# Mutating a nanobody against initiation factor IF-1

The target is translation initiation factor IF-1 from Myxococcota, a small protein that helps bacteria begin protein synthesis.

Target sequence: MARRSPRGRKKKFERNFEQEDKRDDHIKLNGVVSQVYAGGQFEVTTESGAAVRAQLCGRMRKFRIRVILGDRVTVALSPYDLTHGMIVFRDK

Starting nanobody: QVQLVESGGGLVQAGGSLRLSCAASGSISNILLMGWYRQAPGKQRELVAAIIKSGKIVYADSVKGRFTLSRDNAKNTVYLQMNSLKPEDTAVYYCNVFKNRDYWGQGTQVTVSS

Predicted complex (target, then binder):
């Protein structure tokens, strides 16, 4: 492997930072809580009308943020499963 | 941009019925949620019933089976039929539309006496 060096290449080392394998893995969507399930699970209906199954992110759970039916929320979706995500913000 | 006109509140005995209506006008396309919230003295405003953009109608657990939300699309009006009313249903009821922000009606008082 080598990444080759540099003849062009020397400048180096720095670049690793802009590697394409750093992906924005999450898509953020706004929605409303359309159902509350047992075990801290929720259904969120997004602005497109699609439903996402979600739970509170760790920060919201740490601060004991309560989310109930009808709340306006932001969900972050995993690129590997667009039907599931995390609630990352509650707009009052 | 969105104007809401509510009516139908009042005083009723426990076990009675009331029907609330809310007519929406203005920029009413792309509504994500339209329905009713209520706020009793000393309590937070809570969802009662709403129709969501998906077509789903949701109800608070405390009103399921007693309250029915319906919509007349030709008049851009939602109705909340409230049957078997209890004193705990006493509150100011607000019509609500959410699209890019919340729009609220002026509120109508519902008082259920025992």
């Amino acid at each position: 492997m080598a990444r080759r060096s540099p003849r062009g290449r020397k400048k180096k080392f720095e670049r690793n930072f802009e590697q394409e394998d750093k992906r924005d893995d999450h898509i953020k969507l706004n929605g409303v809580v359309s159902q509350v399930y047992a075990g801290g699970q929720f259904e969120v209906t997004t602005e497109s009308g699609a439903a996402v199954r979600a739970q509170l992110c760790g920060r919201m759970r740490k601060f004991r943020i309560r989310v109930i039916l009808g709340d306006r929320v932001t969900v972050a979706l995993s690129p590997y499963d667009l039907t599931h995500g995390m609630i990352v913000f509650r707009d009052k | 941009q969105v104007q809401l006109v509510e009516s139908g509140g009042g005083l009723v005995q426990a076990g009675g019925s009331l029907r609330l209506s809310c007519a929406a006008s203005g920029s009413i396309s792309n509504i994500l949620l339209m329905g009713w919230y209520r706020q009793a003295p000393g309590k937070q405003r809570e969802l009662v019933a709403a129709i969501i953009k998906s077509g789903k109608i949701v109800y608070a657990d405390s009103v399921k089976g007693r309250f029915t939300l319906s919509r007349d699309n030709a008049k851009n009006t939602v109705y909340l039929q409230m049957n078997s009313l209890k004193p705990e249903d006493t509150a100011v009821y607000y019509c609500n539309v959410f699209k890019n922000r919340d729009y609220w009606g002026q509120g109508t008082q519902v008082t259920v006496s025992s």

The site spans strand residues, including Val32, Ser34, Glu43 and Arg72, and loop residues such as Glu47 and Leu69. Numbering is sequential along each chain, not by antibody convention. Mutated residues are always the binder's, and the residues they contact are the target's.

All structures and binding changes here are computed, not measured. Each variant is made from, and compared with, the best so far: the working design.

## L32E + I52T + F98L

Leu32 contacts Gly31, Val32, Thr46 and Glu47; Ile52 contacts Val32 and Thr45; Phe98 contacts Val32 and Arg72. Would you expect these mutations to push affinity up or down?

Result: Sharply down in the prediction, with no reliable pose. Reducing hydrophobic cover around the target's Val32 may be responsible.

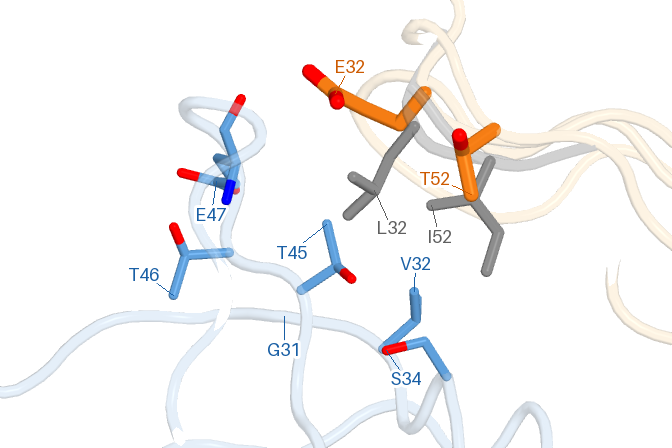
L32E and I52T near target Val32, Thr45 and Glu47, with old side chains gray, new ones orange and target residues blue. Only one of the repeated predictions is pictured each time, with dashes for its possible hydrogen bonds; the text follows the consensus of the predictions, so the two can differ.

## K53D + D102R

Lys53 hydrogen-bonds to Glu47's backbone and touches Ser48; Asp102 forms a salt bridge with Arg72. Can this variant out-bind the working design?

Result: No, it is predicted to fall short. In a different pose, Asp53 hydrogen-bonds to Thr46 and Ser48, while Arg102 meets Leu82, possibly repelled by Arg72.

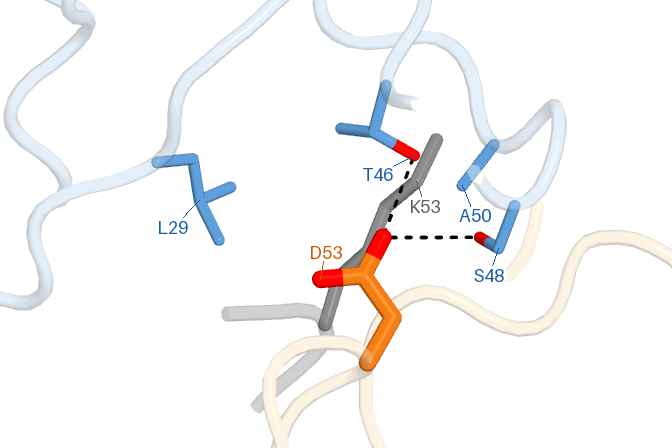
K53D near target Thr46 and Ser48.

## L32I + I52Y

Leu32 and Ile52 both lie against Val32. Does this pair strengthen binding?

Result: No, predicted binding is much weaker, and no dependable pose emerges. Tyrosine may be too bulky here.

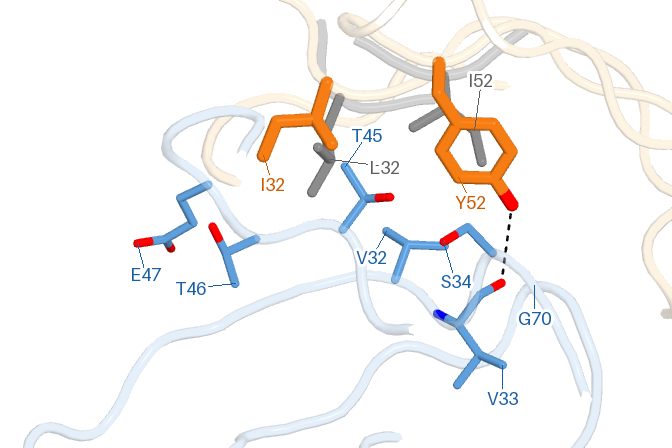
L32I and I52Y near target Val32, Thr45 and Glu47.

## L32I + K53M + V58I

Leu32 and Lys53 both reach Glu47, and Val58 rests on Leu69. Do these mutations make a weaker binder?

Result: No, a stronger one in the model, and it becomes the working design. Ile32 keeps only Glu47, Met53 meets Gly49, and Ile58 spans Ser34 and Leu69. The binder's Leu47 gains Gly70 and Phe98 gains Gly31, while Ile52 loses Val32 and Thr45. Nonpolar packing may fit better overall, though no mutation is isolated.

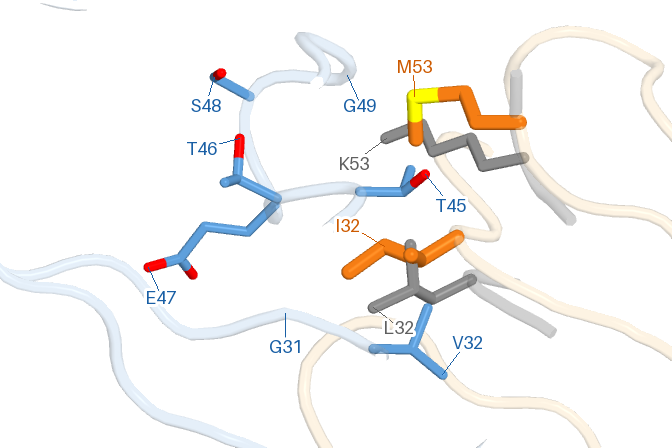
L32I and K53M near target Glu47 and Gly49.

## K56R + Y59V

Lys56 hydrogen-bonds to Gln35 and pairs with Glu43; Tyr59 grazes Leu69. Which way do you think affinity moves?

Result: Up, by prediction, and both mutations are kept. Arg56 retains the salt bridge and hydrogen-bonds to Ser34's backbone instead of Gln35; Val59 remains peripheral. Arginine's broad charged tip may serve both partners well.

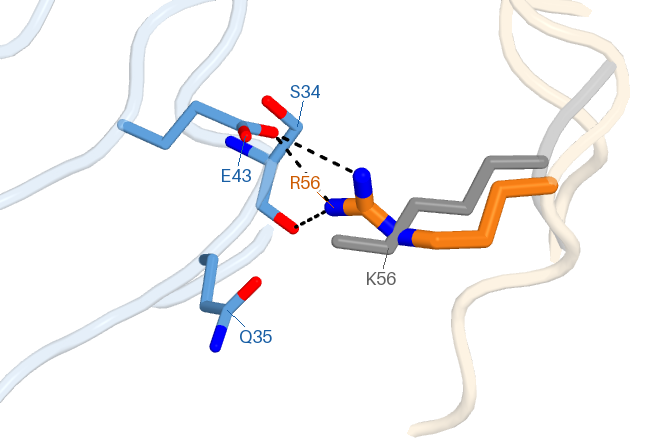
K56R near target Ser34, Gln35 and Glu43.

## I32D + L33I + I58L

Ile32 touches Glu47, Leu33 touches Val32, and Ile58 covers Ser34 and Leu69. Can this variant beat the working design?

Result: No, it is predicted to fall far short, without a credible pose. Aspartate beside the acidic Glu47 is a suspect, although both shape changes could matter.

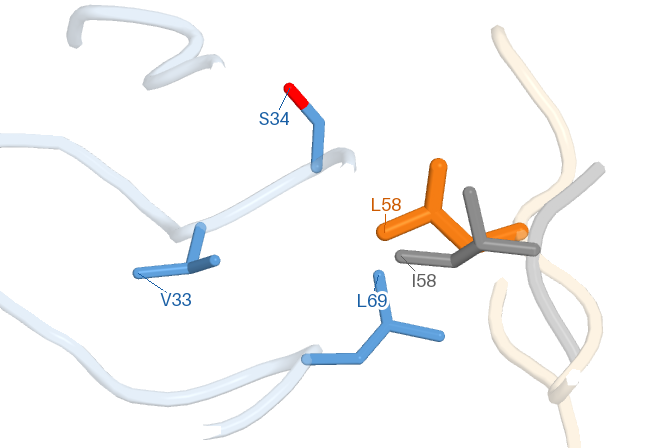
I58L near target Ser34 and Leu69.

## M34R + F98Y

Met34 has no stable target contact; Phe98 lies against Gly31, Val32 and Arg72. Does this pair strengthen binding?

Result: Yes, modelled binding strengthens, and both mutations join the working design. Tyr98 keeps the same partners and Arg34 gains no lasting one, so the contacts leave the improvement unexplained.

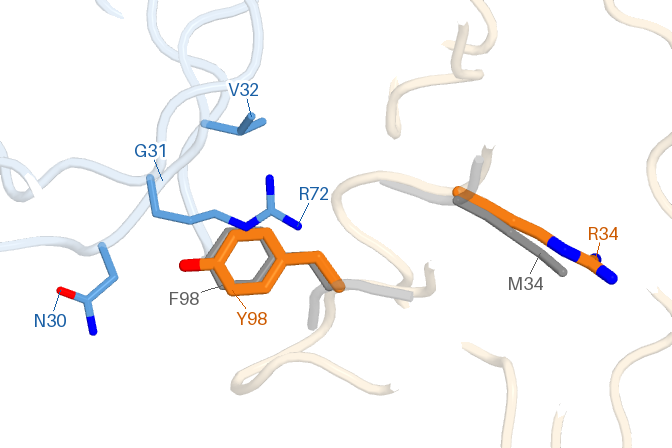
F98Y and M34R, with target Gly31, Val32 and Arg72.

## R56E + Y98G

Arg56 holds Ser34 and Glu43; Tyr98 covers Gly31, Val32 and Arg72. Does this make a weaker binder?

Result: Yes, far weaker in the prediction, with no settled pose. Glutamate probably repels Glu43, and glycine removes the ring's packing.

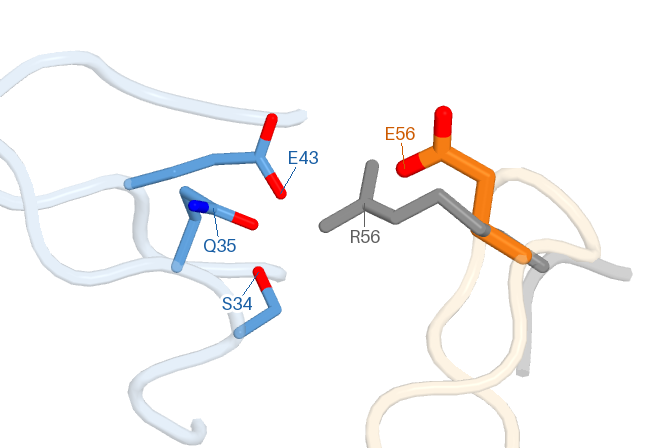
R56E near target Ser34 and Glu43.

## I32L + I52L

In the working design, Ile32 touches Thr45 and Glu47, and Ile52 touches Ser34. What is your guess for affinity, up or down?

Result: Steeply down, as computed. Leu32 adds Gly31, Val32 and Thr46, and Arg56 gains a hydrogen bond to Gln35. However, Leu52 only brushes Ser34 and Thr45, Met53 loses Gly49, and Tyr98 loses Gly31. Isoleucine's branching may seat these loops better.

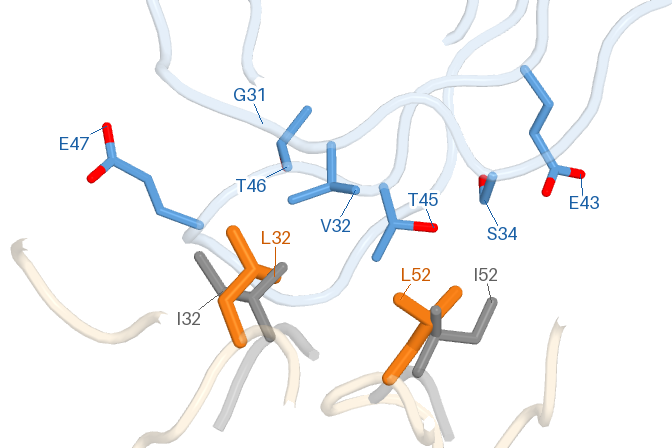
I32L and I52L near target Val32, Ser34 and Thr45.

## I52K + R56S + N96G

Ile52 rests on Ser34, Arg56 bonds to Ser34 and Glu43, and Asn96 hydrogen-bonds to Arg72. Can this variant out-bind the working design?

Result: No, it trails badly in the prediction and has no reliable pose. Serine and glycine likely give up two polar anchors at once.

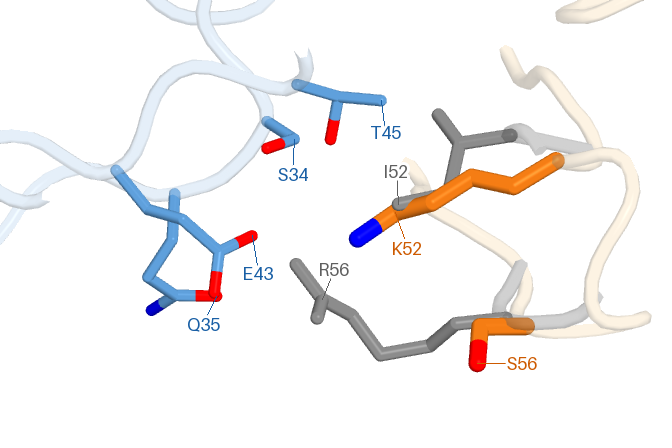
I52K and R56S near target Ser34, Glu43 and Thr45.

## N96P + Y98F

Asn96 and Tyr98 both engage Arg72. Do these mutations tighten binding?

Result: No, predicted binding weakens greatly, and the pose is uncertain. Earlier designs accommodated Phe98, so suspicion falls on proline, which lacks asparagine's amide and constrains the backbone.

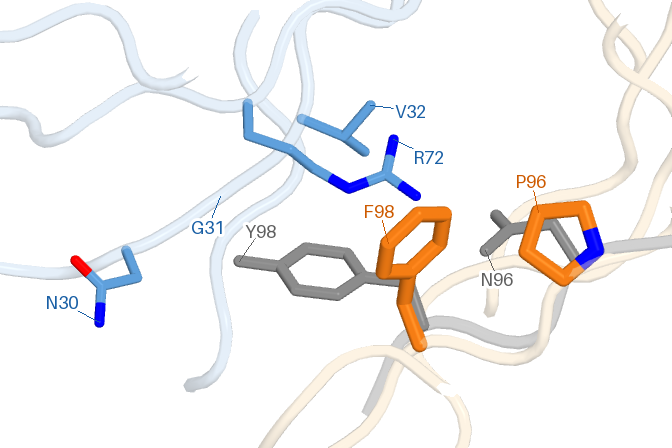
N96P and Y98F near target Val32 and Arg72.

## I58K + V59T

Ile58 covers Ser34 and Leu69, which Val59 just grazes. Does this pair make a weaker binder?

Result: Yes, much weaker by computation, with no convincing pose. A charged lysine probably suits the hydrophobic Leu69 poorly.

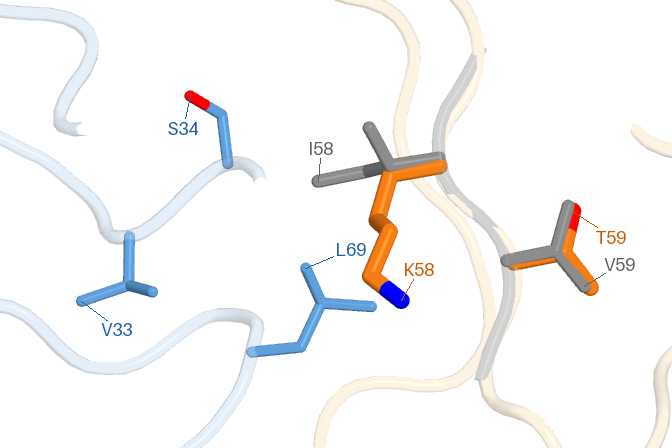
I58K and V59T near target Ser34 and Leu69.

## R56L + Y98R + D102A

Arg56 pairs with Glu43, while Tyr98 and Asp102 engage Arg72. Would you say affinity rises or falls?

Result: It is predicted to fall steeply, leaving no trustworthy pose. Neither salt bridge can form, and Arg98 may repel Arg72.

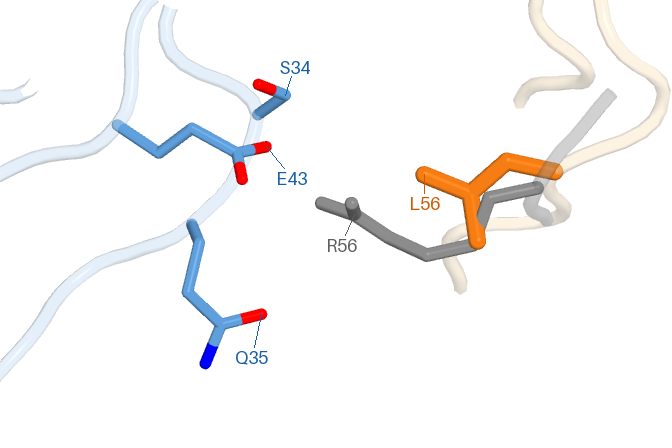
R56L near target Ser34 and Glu43.

## R56D + V59Y

Arg56 bonds to Ser34 and Glu43; Val59 skims Leu69. Can this variant outdo the working design?

Result: No, its predicted binding is far weaker. The pose shifts, Asp56 has no lasting contact, and Ile32 loses Thr45. Tyr59 still skims Leu69, as it did earlier, making the charge reversal the likelier cause.

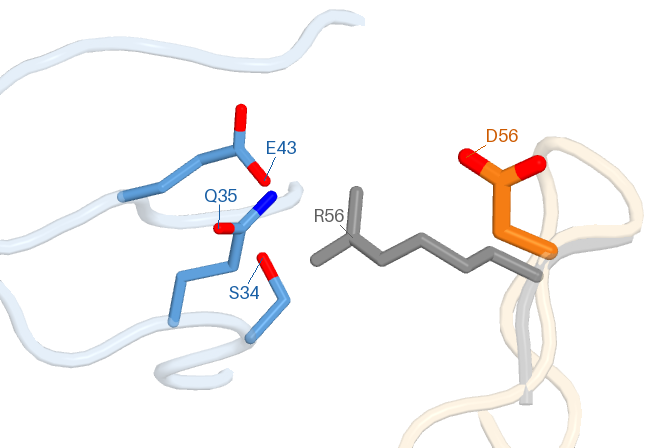
R56D with target Ser34, Gln35 and Glu43.

## R56K + D102E

Arg56 and Asp102 form salt bridges with Glu43 and Arg72, respectively. Do these charge-preserving mutations strengthen binding?

Result: No, modelled binding drops sharply. In a different pose, Lys56 pairs with Asp24 and Glu102 touches Leu82. Lys56 reached Glu43 in earlier designs, so glutamate's extra length may be the difficulty.

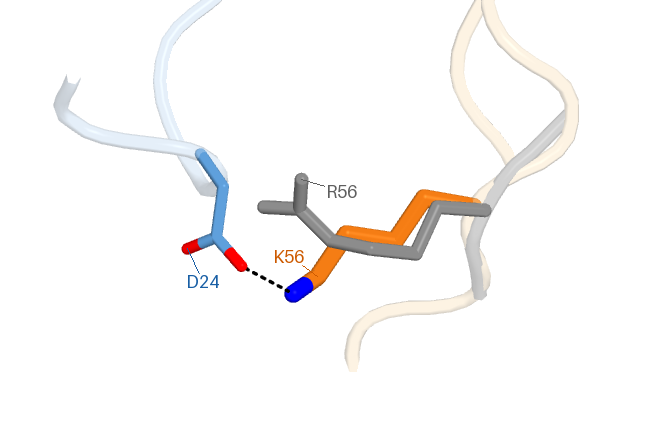
R56K near target Asp24.

## I32L + Y98F

Ile32 touches Thr45 and Glu47; Tyr98 covers Gly31, Val32 and Arg72. Does restoring the starting residues make a weaker binder?

Result: Yes, weaker in the prediction. Leu32 again adds Gly31, Val32 and Thr46, but Phe98 keeps only Arg72, and Ile52 loses Ser34. Leucine's wider reach may come at its neighbours' expense.

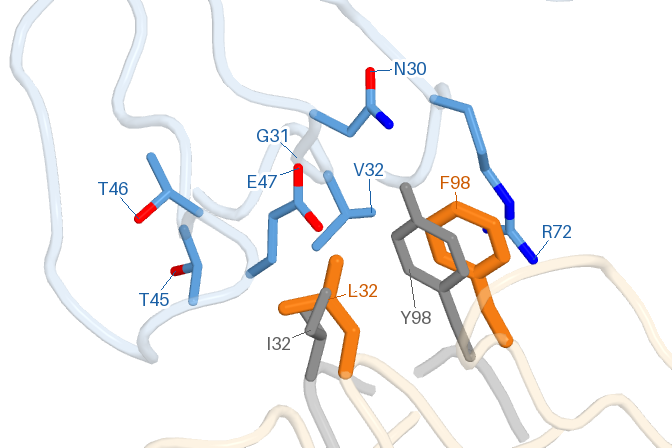
I32L and Y98F near target Gly31, Val32 and Arg72.

## L33F + Y98E

Leu33 and Tyr98 both press against Val32. Do you expect affinity to go up or down?

Result: Far down, as predicted, with no dependable pose. Phenylalanine may crowd Val32, and glutamate, despite nearby Arg72, probably cannot replace a ring's packing.

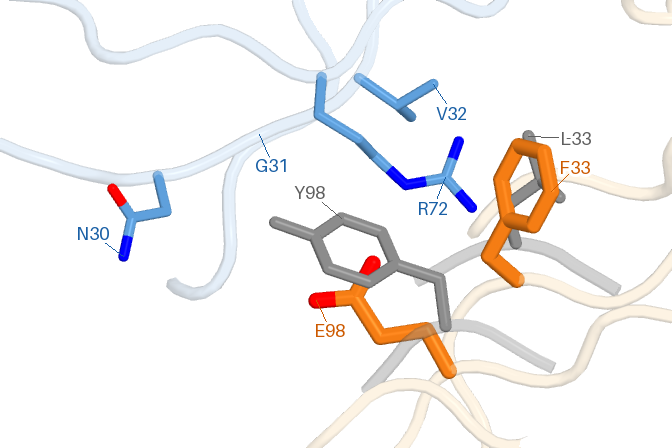
L33F and Y98E near target Val32 and Arg72.

## R56Y + D102S

Arg56 holds Ser34 and Glu43, and Asp102 holds Arg72. Can this variant out-bind the working design?

Result: No, it is predicted to fall far short. The binder docks differently, with Tyr56 on Asp24 and Asp25 and Ser102 grazing Leu82. Losing both salt bridges likely frees it from its former orientation.

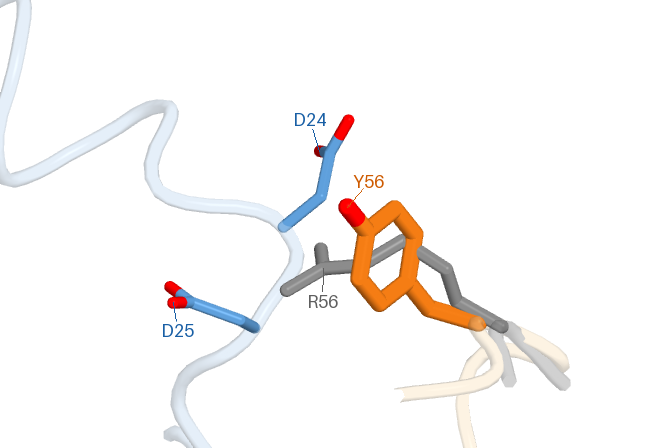
R56Y near target Asp24 and Asp25.

## What this target wants from a binder

The best design carries L32I + M34R + K53M + K56R + V58I + Y59V + F98Y. It is predicted to bind far better than the start, with a confidently modelled interface.

Final sequence: QVQLVESGGGLVQAGGSLRLSCAASGSISNIILRGWYRQAPGKQRELVAAIIMSGRIIVADSVKGRFTLSRDNAKNTVYLQMNSLKPEDTAVYYCNVYKNRDYWGQGTQVTVSS

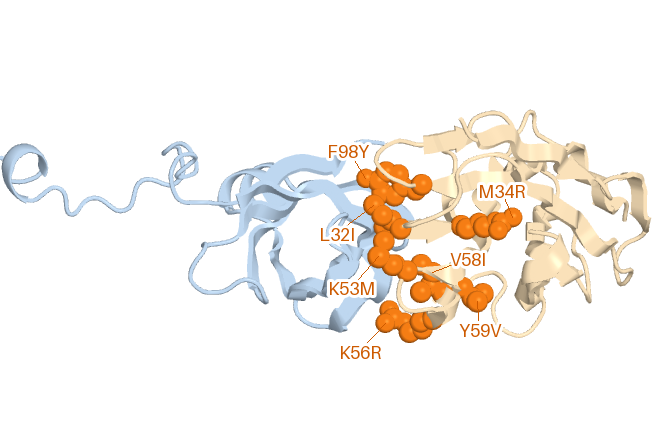
The whole final complex, target pale blue and binder pale orange, with side chains that differ from the start as orange spheres.

Every variant combines mutations, so individual preferences are inferences. The predictions favor two charged anchors: binder Arg56 against target Glu43 and the Ser34 backbone, and binder Asp102 against target Arg72. The binder's Tyr37 and Asn96 also hydrogen-bond to Arg72, while an aromatic ring at binder position 98, tyrosine in the best design, covers Gly31, Val32 and Arg72.

Elsewhere they favor nonpolar binder side chains: Ile32 on Thr45 and Glu47, Leu33 on Val32, Ile52 on Ser34, Met53 on Gly49, and Leu47 and Ile58 around Leu69.

The predictions argue against acidic or neutral residues at binder position 56, charges at 32, 52, 58 or 98, and replacing Ile52, Asn96 or Asp102. Even conservative swaps call for care, since shape appears to matter alongside charge.